Scientist: The target is a SPOR domain-containing protein from Acetobacteraceae.

Target sequence: MQLAAAGTEEGARADWARLQRRAPELAGRSPVITKLEREGQPTLWRLRTGGFADQAAARAFCAQLREKSVNCIPVAG

Starting minibinder: SRVARRALAQFKAGNPDAMLETLFDEFELDPEIIRAISNATSAEGLLRLIRLLRRKGRISQKEFEELERAIRKAAQ

The two are predicted to dock like this:
Amino acid sequence: MQLAAAGTEEGARADWARLQRRAPELAGRSPVITKLEREGQPTLWRLRTGGFADQAAARAFCAQLREKSVNCIPVAG
Amino acid sequence: SRVARRALAQFKAGNPDAMLETLFDEFELDPEIIRAISNATSAEGLLRLIRLLRRKGRISQKEFEELERAIRKAAQ
């Protein structure tokens, strides 16, 4: 699932730390930070996490995060 | 508006999560838009999102109409 995006890798890691403090549900999970380069746009650093059995599990987890005011899109998992 | 065309194609292919990923990835941290993307879990939420994008001038009227039509058809 995708949780945030930032203009730097450092920014994405900082977002992970903040999100873990806001949502204890992220405890014990690992961040996946990937670089996305696009023509004519600044480089984007995606913050994701995985480990979900299927899309339904990812969607349910995203619903919990949204209740904590954490943005979440149930993708990549 | 290449982002809007990609998003529309993804939605028409039956992949609304990919559409939302494209919008999340391509958008520069407008808190209102990002929240709308995150909450777009129903046809109603998707319609609110594209109305917001149209209001903020992020999609054209033509792109809005195409997206609206696709979302309403999928909701039937």
């Amino acid at each position: 699932m995708q949780l945030a995006a930032a203009g730097t890798e450092e920014g994405a890691r900082a977002d992970w730390a903040r999100l873990q403090r806001r949502a204890p549900e992220l405890a014990g999970r690992s961040p996946v930070i990937t670089k996305l380069e696009r023509e004519g746009q600044p480089t984007l650093w995606r913050l994701r996490t995985g480990g979900f059995a299927d899309q339904a599990a990812a969607r349910a987890f995203c619903a919990q995060l949204r209740e904590k005011s954490v943005n979440c899109i149930p993708v990549a998992g | 508006s290449r982002v809007a065309r990609r998003a529309l194609a993804q939605f028409k292919a039956g992949n609304p999560d990919a559409m939302l990923e494209t919008l999340f990835d391509e958008f520069e941290l407008d808190p209102e838009i990002i929240r709308a993307i995150s909450n777009a879990t129903s046809a109603e939420g998707l319609l609110r999102l594209i109305r917001l994008l149209r209001r903020k001038g992020r999609i054209s009227q033509k792109e809005f109409e195409e997206l609206e039509r696709a979302i309403r058809k999928a909701a039937q």

Colleague: All the structures and binding outcomes here are computational predictions, and none has been measured.

Scientist: What does E21D+E26R do in the binder's helix 2?

Colleague: The starting design has no reliable pose, so neither glutamate has known partners. This mutant scores below the start, which remains our template. Its placement is also uncertain, leaving no contacts to explain the drop.

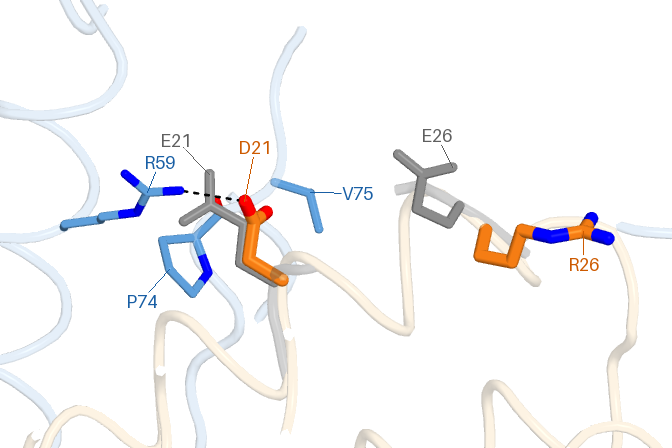
E21D+E26R near target R59, P74 and V75, with the old binder overlaid on the new pose, old side chains gray, new ones orange and target residues blue. Each close-up shows one of several predicted models, with close polar atoms joined by dashes; the description keeps to bonds found in a majority of the models.

Scientist: And L20V+E28I, in helix 2 and the following loop?

Colleague: Again the old residues have no dependable contacts. Computed binding goes down. The mutant finds no clear position either, so the cause is unknown.

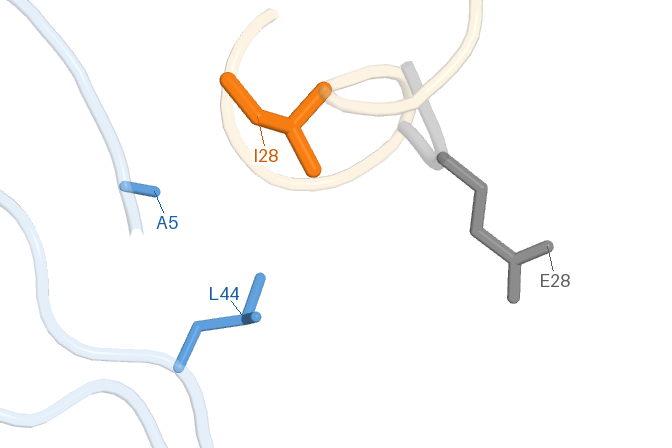
E28I near target A5 and L44, with the old binder overlaid on the new pose.

Scientist: What about F24W, in helix 2?

Colleague: The phenylalanine's partners can't be assigned. Computed binding goes up with tryptophan, and this mutant becomes the template. The binder now has a defined pose, with W24 against target strand residues Q2, L3 and A4 and loop residues N71, C72 and I73. The larger ring probably anchors the helix by spanning both segments.

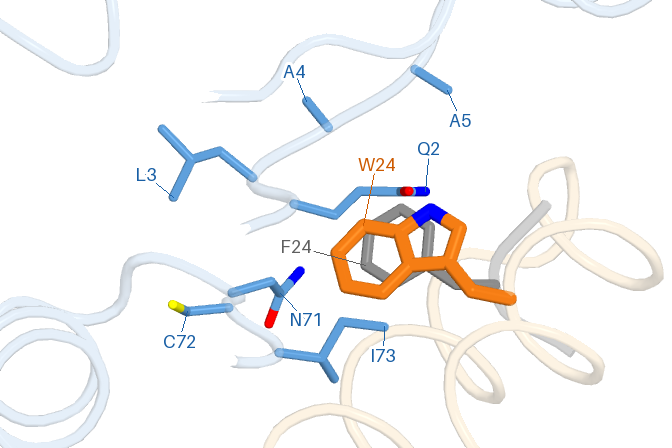
F24W among target Q2, L3, A4, N71, C72 and I73.

Scientist: Suppose we add E21M.

Colleague: Binder E21 forms a salt bridge with target R48 and rests against target V75. The mutation is computed to be unfavorable, and the pose becomes uncertain. Methionine has similar reach but no charge, so losing the arginine pairing is the likely cost.

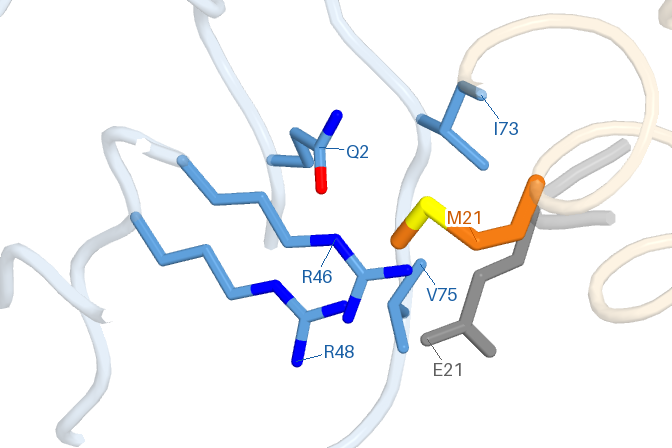
E21M near target Q2, R46, R48, I73 and V75.

Scientist: How does E21W+S38L fare?

Colleague: E21 has those same partners. Binder S38, in helix 3, touches target N71 and hydrogen-bonds to the backbone of target C72, while its own backbone bonds to target R66. The mutant scores far below the template and can't be placed reliably. Bulky replacements may both remove polar bonds and crowd the interface, though their effects can't be separated.

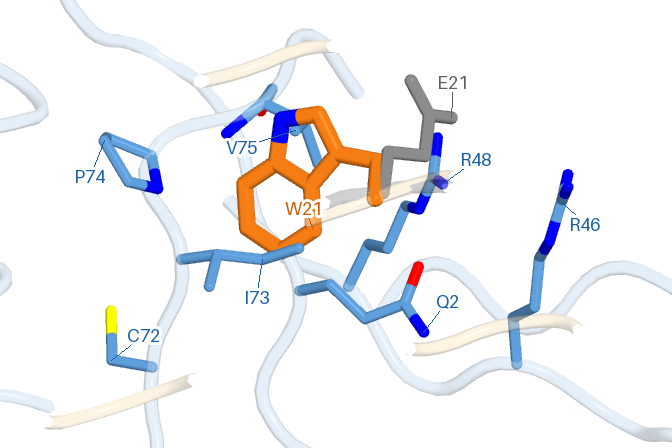
E21W overlaid on the template's pose, near target R46, R48, I73 and V75.

Scientist: What happens with smaller side chains, as in S38A+T41S?

Colleague: Binder S38 meets target R66, N71 and C72, while binder T41, in a loop, only grazes that arginine. Computed binding goes down, and no clear pose remains. Alanine lacks the hydroxyl that bonds to the target backbone, a plausible cause, but T41S may contribute.

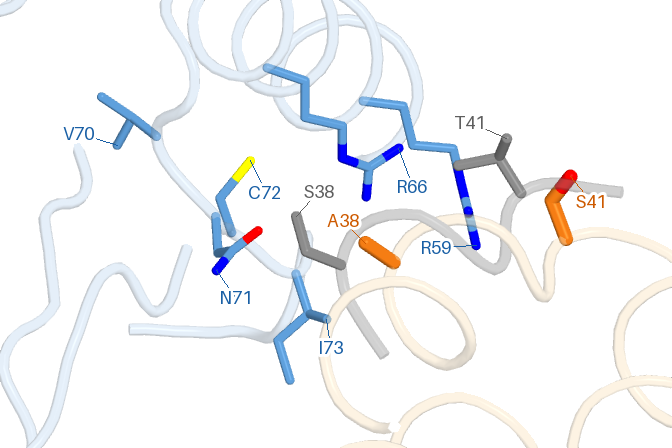
S38A+T41S near target R59, R66, N71 and C72.

Scientist: And L29A+I37V?

Colleague: Binder L29, in a loop, makes no consistent target contact, and I37, in helix 3, just brushes target I73. The pair scores above the template and is carried forward with F24W. A29 and V37 contact the target as little as their predecessors, but binder D25 gains a hydrogen bond to target Q2. The benefit may be indirect, through how the helices settle, and neither mutation can be credited alone.

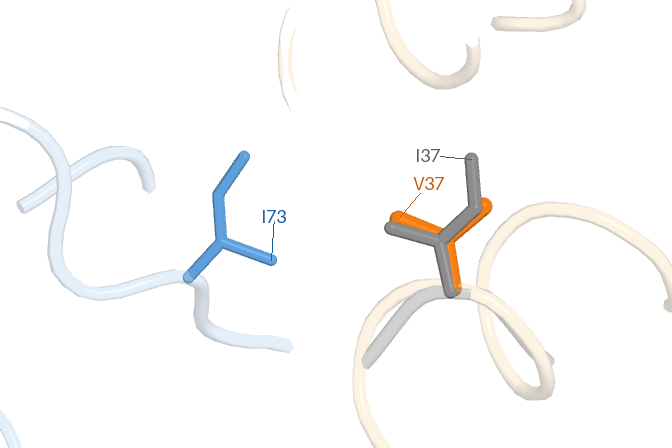
I37V beside target I73.

Scientist: What does E21I+D25V do to helix 2?

Colleague: In this template, E21 forms salt bridges with target R46 and R48. D25 also pairs with target R46, bonds to target Q2 and lies against target L36 and L44. Computed binding goes down sharply, and the binder's position is no longer defined. Removing both carboxylates probably leaves the arginines facing nonpolar groups that can't balance their charge.

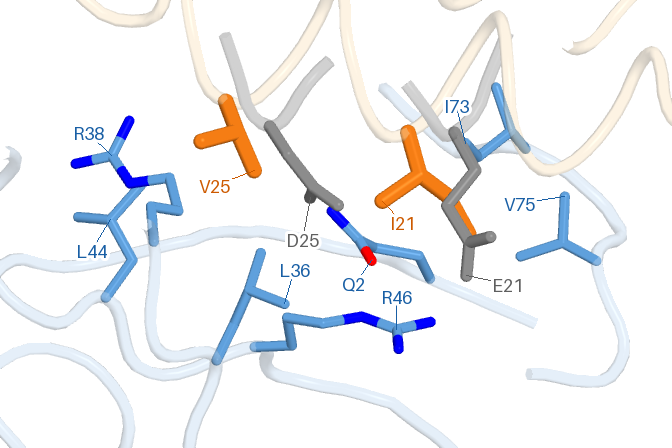
E21I+D25V near target Q2, L36, L44, R46 and V75.

Scientist: How about E26H?

Colleague: Binder E26 hydrogen-bonds to target loop residue Q41. The histidine mutant scores far above the template and replaces it. H26 keeps a bond to Q41 and adds another through its backbone, while binder E28 gains a salt bridge with target R38. Histidine may seat this end of the helix better against the target loop, perhaps by easing repulsion among the binder's neighboring acids.

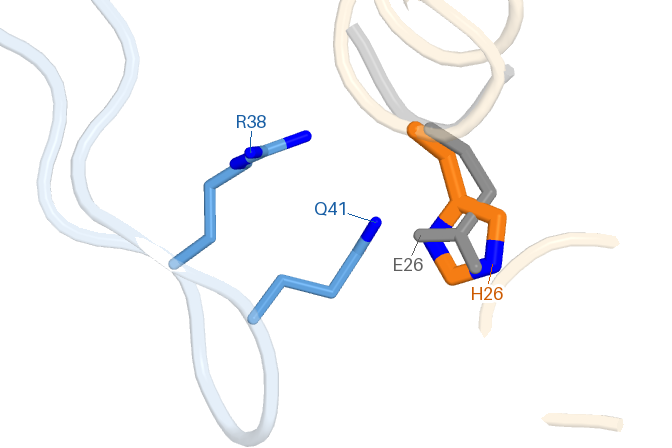
E26H beside target R38 and Q41.

Scientist: What does E21M do on this template?

Colleague: Here E21 pairs with target R46 and R48 and touches target V75. The change is computed to be strongly unfavorable. M21 still touches V75, and binder V37 now rests on target I73, but both salt bridges are gone. This single mutation suggests that nonpolar contact can't replace the charge at position 21.

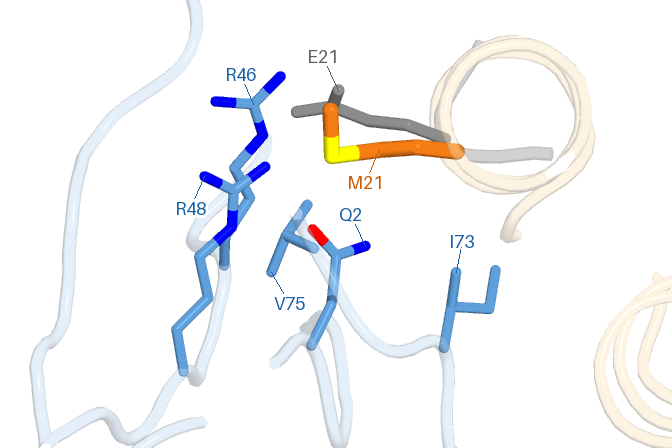
E21M among target Q2, R46, R48, I73 and V75.

Scientist: And reversing a charge with E28R?

Colleague: From its loop, binder E28 pairs with target R38 and lies against target L44. The mutant scores below the template. R28 touches target A5 and L44 but brings positive charge close to R38. Binder H26 loses its bonds to target Q41, and binder D25 its contact with target L36, so repulsion probably disturbs the neighbors too.

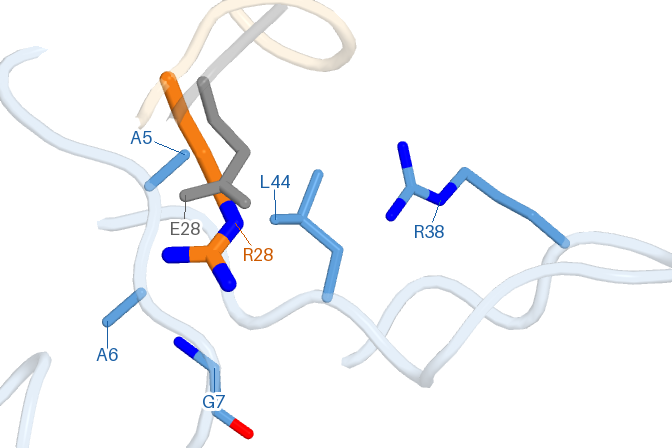
E28R near target A5, R38 and L44.

Scientist: What comes of W24V+R35L?

Colleague: Binder W24 spans the target's Q2 to A4 and N71 to I73 segments, while R35, in helix 3, hardly reaches target N71. Computed binding goes down steeply, with no dependable pose left. Valine is probably too small to replace the ring, although R35L's share isn't isolated.

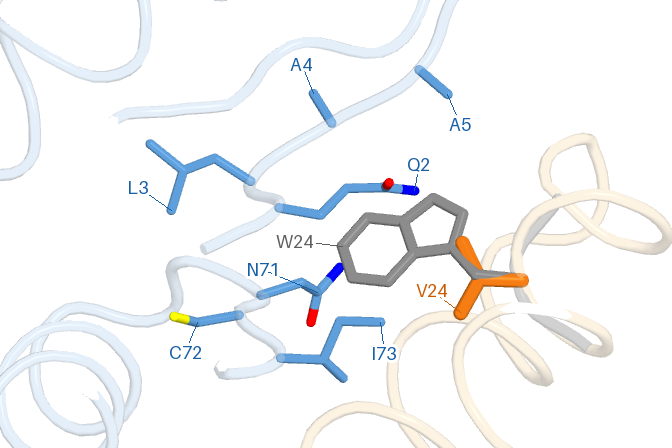
W24V overlaid on the template's pose, near target Q2, L3, A4, N71, C72 and I73.

Scientist: And E21V+W24M?

Colleague: E21 meets target R46, R48 and V75, and W24 covers that same strand and loop. This mutant lands far below the template in the predictions. V21 touches target I73 and V75 without salt bridges, and M24 reaches only target Q2 and I73. Binder V37 gains contact with I73, but binder D25 leaves target L36, H26 loses its backbone bond to target Q41, and E28 its bridge to target R38. Lost charge and lost ring surface probably both matter.

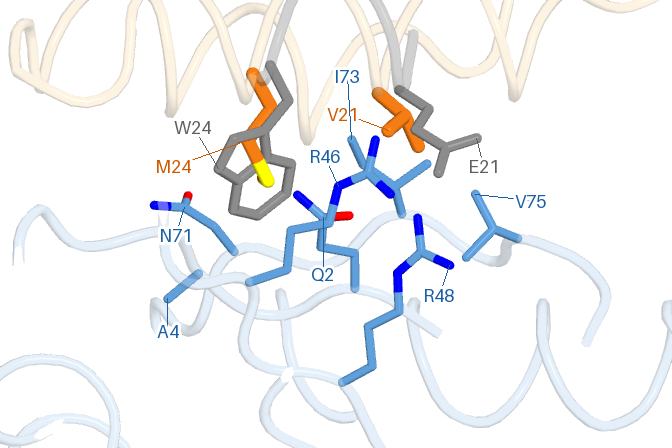
E21V+W24M near target Q2, R46, R48, I73 and V75.

Scientist: What about D17M+H26D, toward opposite ends of helix 2?

Colleague: D17 hydrogen-bonds to target Q55, and H26 to target Q41. The pair is computed to be highly unfavorable. M17 lies against target P74 and V75, while D26 still bonds to Q41 but no longer through its backbone. Binder E21 shifts its packing from target V75 to R46, and binder E28 loses its bridge to target R38. An acid at 26 seems to undo what histidine brings, though D17M may also cost something.

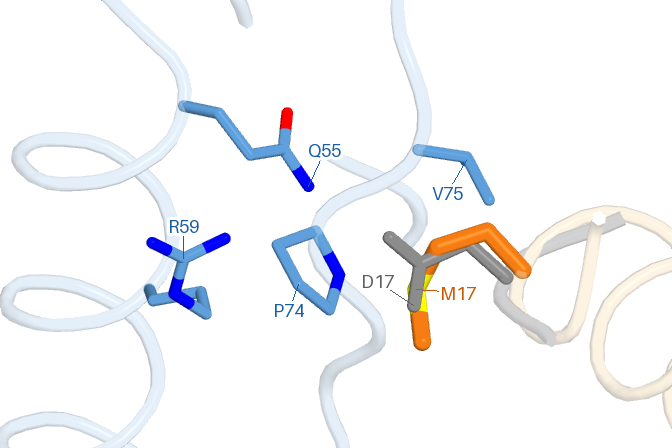
D17M near target Q55, R59, P74 and V75.

Scientist: How does D17A+S38A compare?

Colleague: Binder D17 bonds to target Q55, and binder S38 meets target R66, N71 and C72. Computed binding goes down a long way, and the placement becomes unreliable. Removing side-chain hydrogen bonds from both helices is the likely reason. Every mutant that replaces this serine loses its pose, but each carries another mutation too.

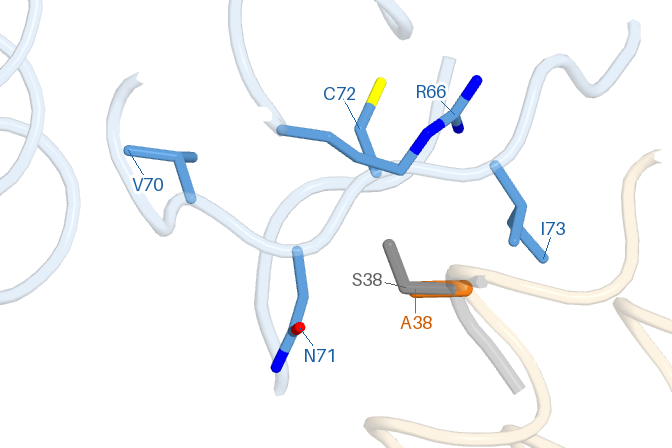
S38A near target R66, N71, C72 and I73.

Scientist: And D17F alone?

Colleague: D17's partner is Q55, in a target helix. The phenylalanine mutant scores below the template. Its ring lies against target Q55, R59 and P74, but the hydrogen bond is gone and binder E21 loses contact with target V75. This partly polar patch appears to suit a small hydrogen-bond acceptor better than a large hydrophobic group.

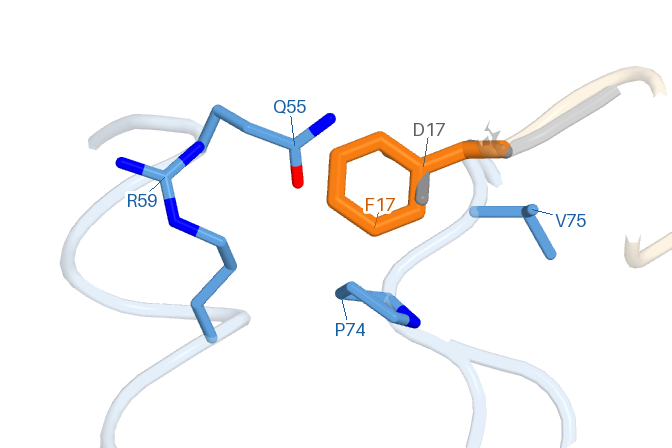
D17F near target Q55, R59, P74 and V75.

Scientist: What does L20R do?

Colleague: Binder L20, in helix 2, rests on target I73. Arginine there is computed to be unfavorable. It keeps that contact but sits close to target R66, and the two positive charges probably repel.

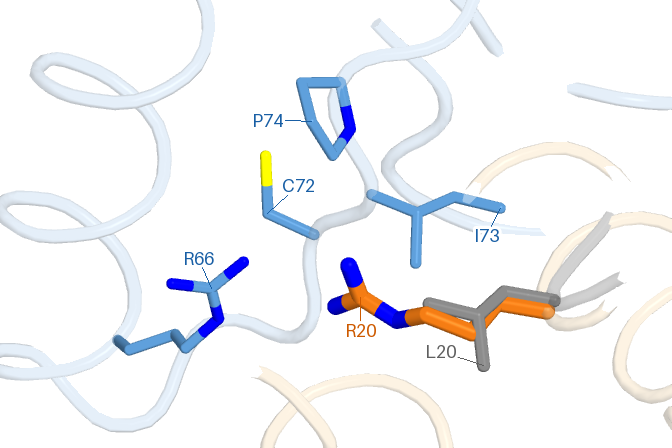
L20R near target R66, C72, I73 and P74.

Scientist: Which design is best overall?

Colleague: The template carrying F24W+E26H+L29A+I37V. It scores far above the start and has a confidently predicted interface.

Its sequence: SRVARRALAQFKAGNPDAMLETLWDHFEADPEIIRAVSNATSAEGLLRLIRLLRRKGRISQKEFEELERAIRKAAQ

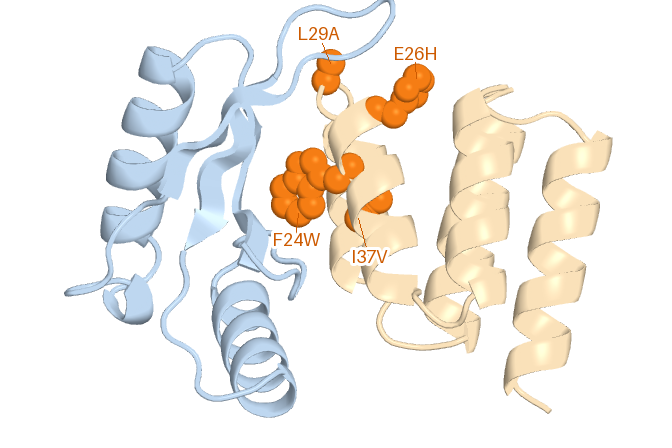
The whole final complex, with the target pale blue, the binder pale orange and side chains that differ from the start as orange spheres.

Scientist: So what does this target want from a binder?

Colleague: The predictions favor an interface built mainly on helix 2, with tryptophan at binder position 24 spanning the target's Q2 to A4 strand and N71 to I73 loop. Around it, they favor acids facing arginines: binder E21 with target R46 and R48, D25 with target R46, and E28 with target R38. Histidine is preferred at 26, beside target Q41, aspartate at 17 for target Q55, and leucine at 20 against target I73.

Serine at binder position 38 appears useful for bonding to the backbone of target C72, though the evidence for it, as for binder D25, A29 and V37, comes only from paired mutations. Binder R2 also forms a salt bridge with target E39, but its importance is untested.

The predictions disfavor arginine at binder positions 20 and 28, smaller side chains at 24, and hydrophobic replacements for the interface acids, even when those replacements add new contacts.